Biochemist: The target is a DUF1488 family protein from Bordetella, possibly a single domain of it.

Target sequence: MFDETARFSPNPKGVAFAFDDRGGDPCVGWVSVDALAELMGKDLSQSEALAAYEKHFCRIHAIVERKISVSQGSRVFVEDLFGA

Starting minibinder: HDPLLDELREAHAEARGRDRAILLVGIARVESFPGPLTRAQVAADLLRHIRFSEARRERLRRALREAAEEIAAGLGDTEEGRELLAQAEEVLAQ

In silico complex, binder last:
């Protein structure tokens, strides 16, 4: 899914993006390049990381929503891909 | 104290919809990795994608120019620095 808010962000390497938490006001999310690489099964360039984010948009946003609901922030790491 | 962050926070407070989301991501990027490379990247990106008032546009252009000067002084002989200087020049020519 195309997301014009998404930007590659270094140190740590990841993709930052805006999301709507249903209050109508945007919040910031972030997903590590390592998590995106795990989803894609390979190492990723900067442009590939943005494409991987768009490909896995729904899963990444679902993880963010879950983490926020339990007060664990809005950053997605590799370990979050394997949560309960 | 980062004048670009101050400018972005003021713009974000006034913004709505798409512009507000893009500004929020820009603020997060500058906060996460302070320095002239990030400031130049974010200022140039915002100038390309958001239509600001004349006054705010000029303040953002100043921030971009100042970041570019820092890059030239410290990172001008690096490939990343040269590429970003070229991007800054392109945006500032508009």

Structural biologist: Every structure and outcome here comes from computation, so "better" and "poorer" describe predictions, not measured affinities.

Biochemist: What happens with A21R in the binder?

Structural biologist: It is predicted to bind much more weakly than the starting design. A21, in helix 2, rests against the target's P26, and with arginine there the binder has no reliable placement. A long, charged side chain probably does not fit where a methyl group meets the proline ring.

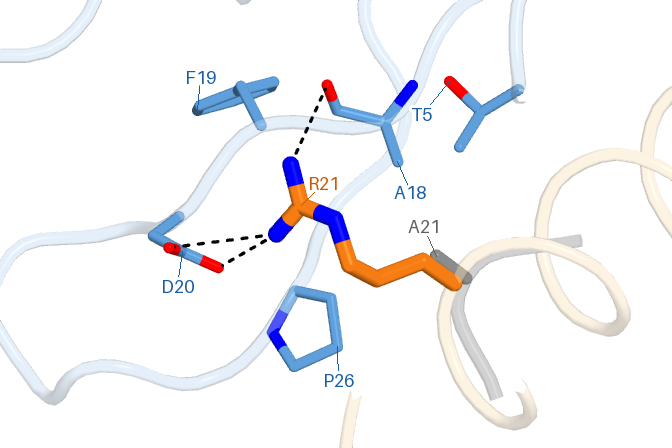
A21R beside target T5, A18, F19, D20 and P26, with the old side chain gray, the new one orange and target residues blue. Dashes in these pictures mark polar contacts in a single prediction; the description keeps to bonds found in a majority of the models.

Biochemist: And H49Q, in helix 3?

Structural biologist: Predicted affinity is higher. The histidine only grazes the target's R7, whereas glutamine hydrogen-bonds to R7 and to the backbone of target E4. Its flexible amide can both donate and accept hydrogen bonds, which seems to suit this polar spot, although binder V25 loses its contact with R7. This mutant becomes the working design.

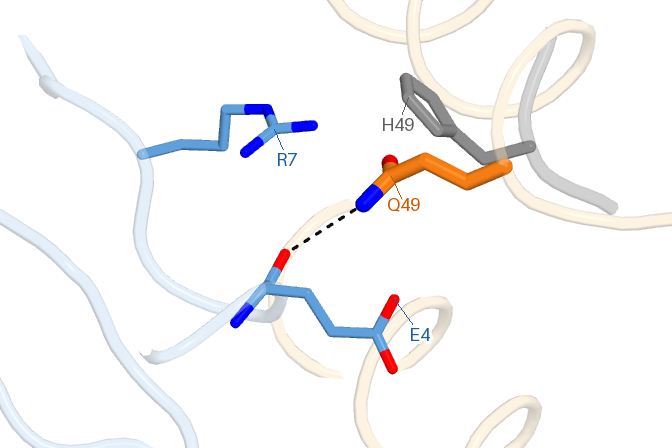
H49Q with target E4 and R7.

Biochemist: How does R29A fare on that background?

Structural biologist: The calculation strongly disfavors it. Binder R29, in helix 2, lies against the target's R7, putting like charges close together. Alanine removes that repulsion, yet no convincing complex emerges, so I infer that the packing supplied by the long side chain matters.

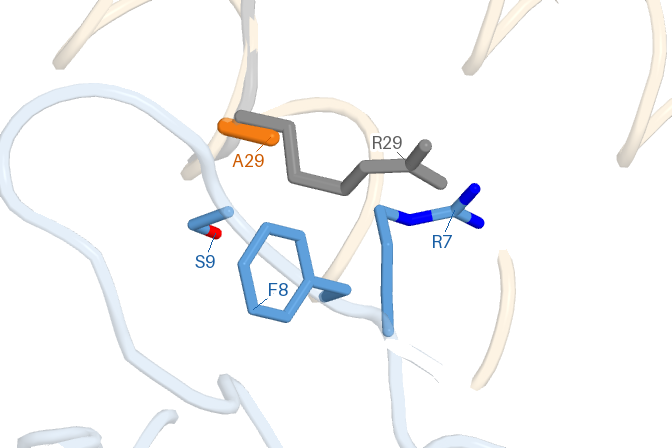
R29A with target R7, F8 and S9.

Biochemist: What about S32E?

Structural biologist: It is a far poorer predicted binder. S32, in helix 2, only brushes the target's S9 and N11, and the glutamate mutant has no dependable pose. There may be little room for a larger, charged group, but such faint contacts leave the cause open.

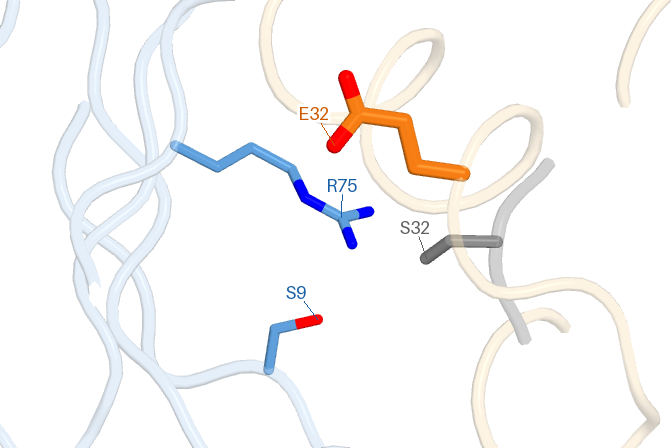
S32E with target S9 and R75.

Biochemist: Suppose the binder carries L24A.

Structural biologist: Predicted affinity is much lower. L24 reaches from helix 2 to cover P26, C27 and V28 on a target strand. With alanine the docking becomes uncertain, presumably because it is too short to cover that nonpolar patch.

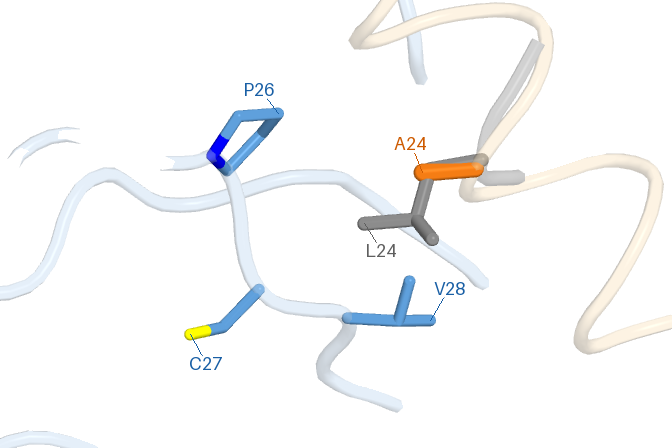
L24A with target P26, C27 and V28.

Biochemist: And L24R at the same position?

Structural biologist: That is also predicted to bind far more weakly, and it too lacks a trustworthy pose. Arginine has length but brings a charge to the same patch. Together, these mutants suggest that the site needs both bulk and nonpolar character, so L24 stays.

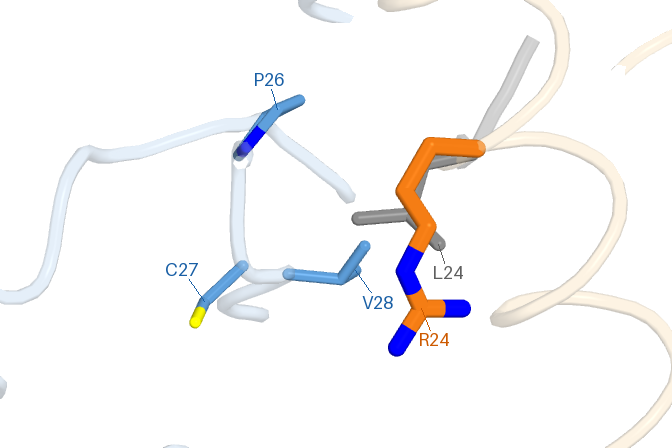
L24R with target P26, C27 and V28.

Biochemist: What does V25N do?

Structural biologist: It is heavily disfavored by the calculation. Binder V25, in helix 2, sits on the target's strand residues A16, F17 and A18, and the mutant cannot be placed with confidence. Asparagine is similar in size, but burying its amide on a largely nonpolar surface probably costs hydrogen bonds to water without replacing them.

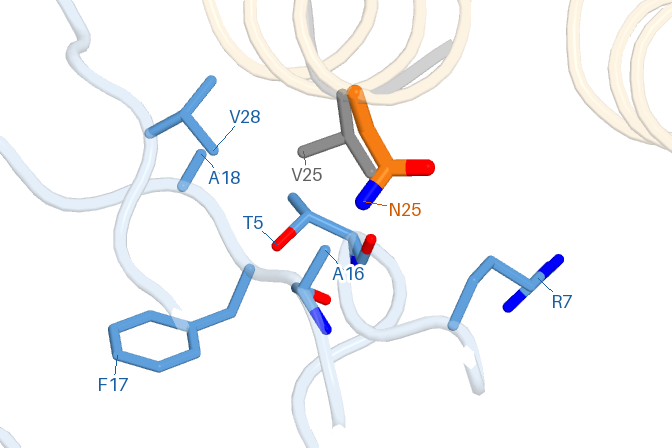
V25N laid onto the earlier design's pose, with target T5, R7, A16, F17, A18 and V28.

Biochemist: What comes of R29M?

Structural biologist: It is predicted to bind much more tightly. Methionine keeps the packing against target R7 without the like charge, and also touches S9 and A16. A long, flexible, neutral chain appears to offer the reach alanine lacks while relieving the repulsion.

Other contacts shift too. Binder V25 regains R7, and the binder's loop residue F33 leaves target N11 and picks up P12 and W30, while binder R20 and A21 come off P26. The working design now carries H49Q and R29M.

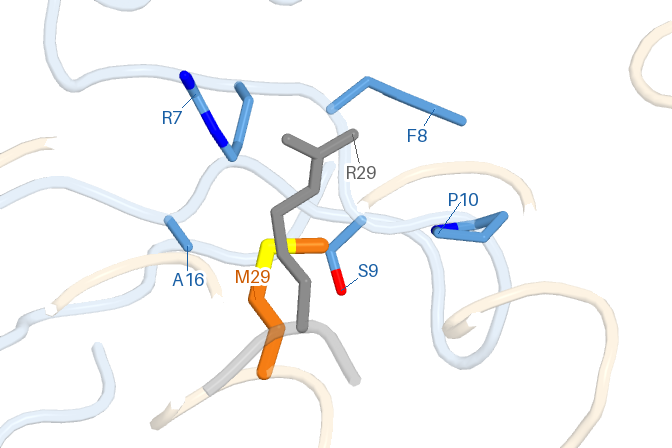
R29M with target R7, F8, S9, P10 and A16.

Biochemist: How does A28L compare with that?

Structural biologist: Its predicted affinity is far lower. In helix 2, leucine meets the target's V28 just as alanine does, gaining no new partner, while binder V25 loses R7. The extra bulk may nudge the helix out of its close fit.

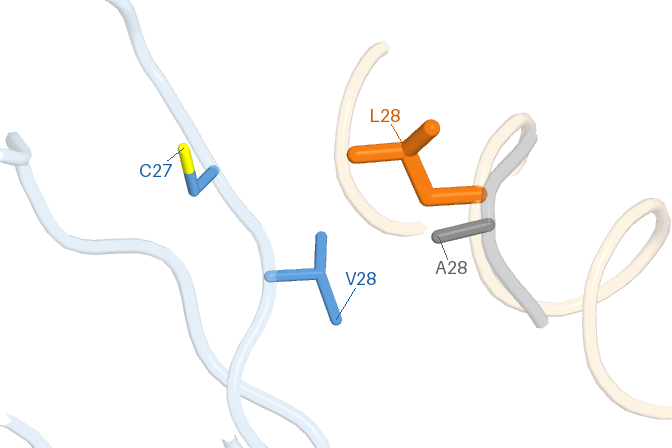
A28L with target C27 and V28.

Biochemist: What about I22L?

Structural biologist: It is a poorer predicted binder. Either side chain at this helix 2 position only skims the target's E4, T5 and R7, and the mutant even adds packing between binder D45 and R7. The contacts do not explain the decline.

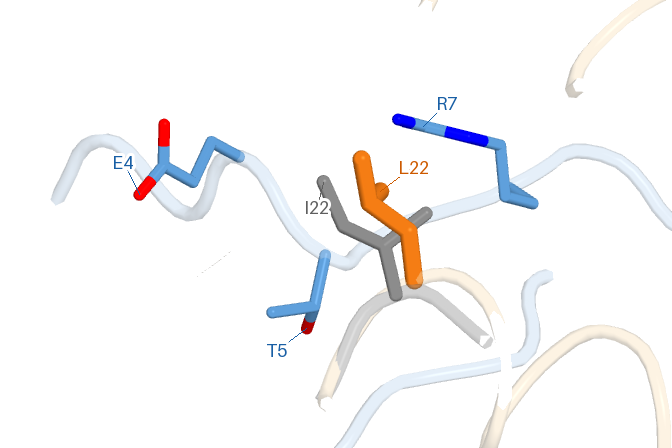
I22L with target E4, T5 and R7.

Biochemist: And I22H?

Structural biologist: The calculation disfavors it by a wide margin. Histidine forms hydrogen bonds with target R7, including through backbone, where isoleucine hardly makes contact. However, binder L24 loses target C27. The new bonds may come at the expense of how the helix sits.

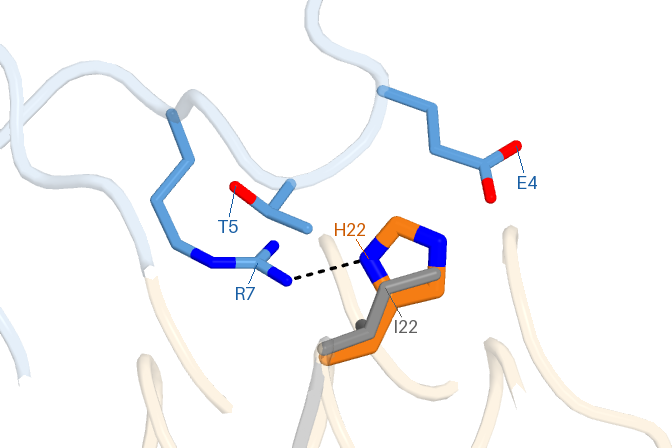
I22H with target E4, T5 and R7.

Biochemist: Where does I22Y land?

Structural biologist: It is predicted to bind much more weakly. Tyrosine turns the light touch on target E4 and T5 into real packing, and binder D45 settles against R7, so the contacts alone do not account for it. Since all three replacements fare worse, isoleucine's particular shape may support the binder's own structure.

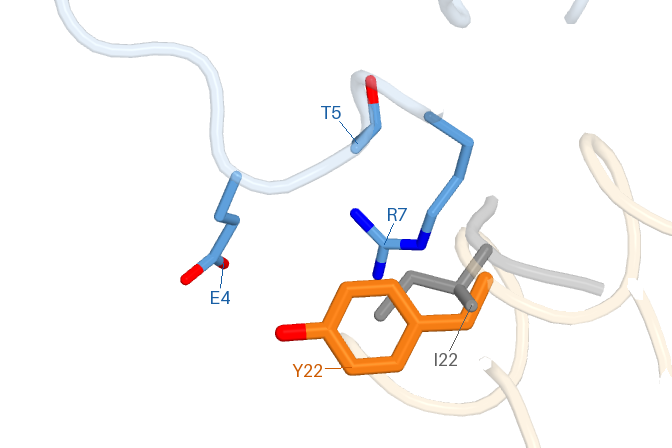
I22Y with target E4, T5 and R7.

Biochemist: What is the outcome for D45Y?

Structural biologist: Predicted affinity is much lower, and no credible pose is found. D45, in helix 3, forms a salt bridge with target R7 in the starting design but is only marginally in contact in the working design. Its negative charge may still help near that arginine, or the tyrosine ring may crowd the site.

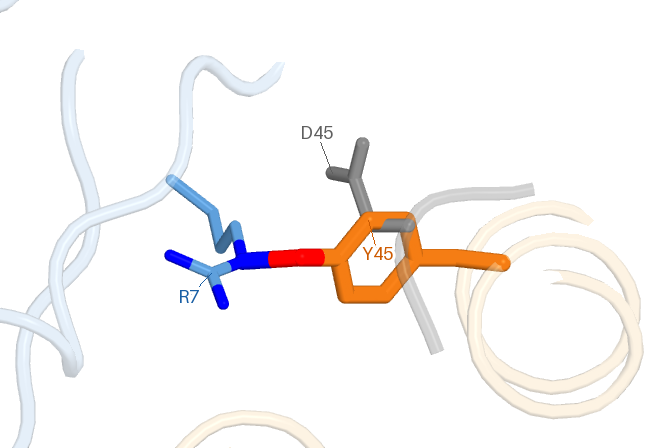
D45Y with target R7.

Biochemist: And E83Y, in helix 5?

Structural biologist: Predicted affinity is essentially unchanged. The glutamate has no consistent partner on the target. Tyrosine reaches the target's Q46, while binder L24 loses C27, so the gain and loss may cancel. The working design keeps E83.

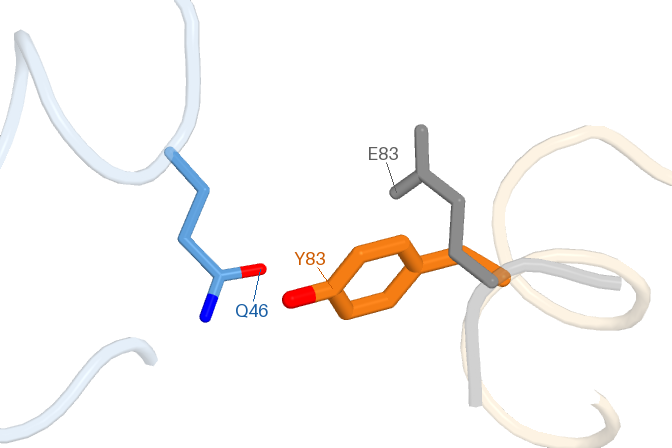
E83Y with target Q46.

Biochemist: How does M29F do?

Structural biologist: It is a much poorer predicted binder. Methionine fits against target R7, S9 and A16, but phenylalanine leaves the binding mode unresolved. Being nonpolar is apparently not enough, and a wide, rigid ring probably cannot follow the path of a slender chain.

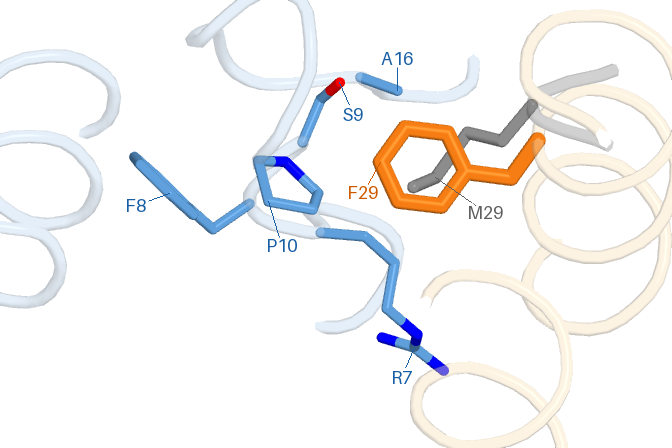
M29F with target R7, F8, S9, P10 and A16.

Biochemist: What happens with L37V?

Structural biologist: It is strongly disfavored by the calculation. Valine at this helix 3 position still touches the target's P10, as leucine does. But in binder helix 5, L84 loses P10, and E80 loses its packing and salt bridge with target K13. Leucine may help hold that helix against the target's loop.

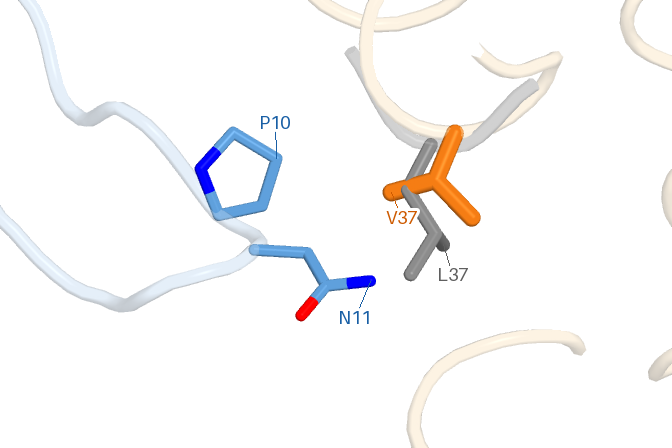
L37V with target P10 and N11.

Biochemist: And V25Q?

Structural biologist: It is predicted to bind far more weakly. Valine nestles against target R7, A16, F17 and A18, whereas glutamine gives no well-defined complex. As with asparagine, a polar amide seems ill suited to this surface.

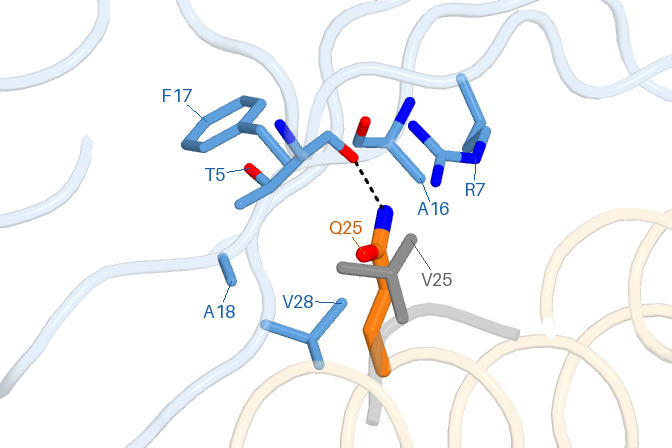
V25Q with target T5, R7, A16, F17, A18 and V28.

Biochemist: Which design comes out best overall?

Structural biologist: The one carrying H49Q and R29M. It has a confidently modelled interface and is predicted to bind much more tightly than the starting design.

Final sequence: HDPLLDELREAHAEARGRDRAILLVGIAMVESFPGPLTRAQVAADLLRQIRFSEARRERLRRALREAAEEIAAGLGDTEEGRELLAQAEEVLAQ

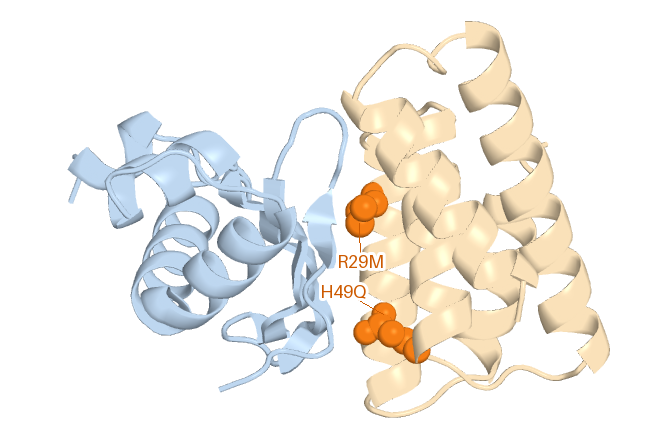
The whole final complex, with the target pale blue, the binder pale orange and the side chains that differ from the start as orange spheres.

Biochemist: So what does this target want from a binder?

Structural biologist: The predictions favor a closely fitted, nonpolar face of helix 2 against the target's strands. That means leucine at binder position 24 over target P26, C27 and V28, compact valine at 25 over A16, F17 and A18, and small alanine at 28 against V28. Beside target R7, they favor slender, neutral methionine at 29 and hydrogen-bonding glutamine at 49.

Around that core, binder L37, Q41 and L84 meet target P10, and F33 lies against P12, W30 and R75. Salt bridges join binder R18 to target E4 and binder E80 to target K13. Of these outer positions only 37 is varied, and leucine is favored over valine there.

The calculation argues against large charged residues at binder positions 21 and 32, shortening or charging 24, amides at 25, extra bulk at 28, and tyrosine at 45. At 29, avoid a positive charge, a very short side chain or a bulky ring. Keep isoleucine at 22, where added contacts do not bring higher predicted affinity.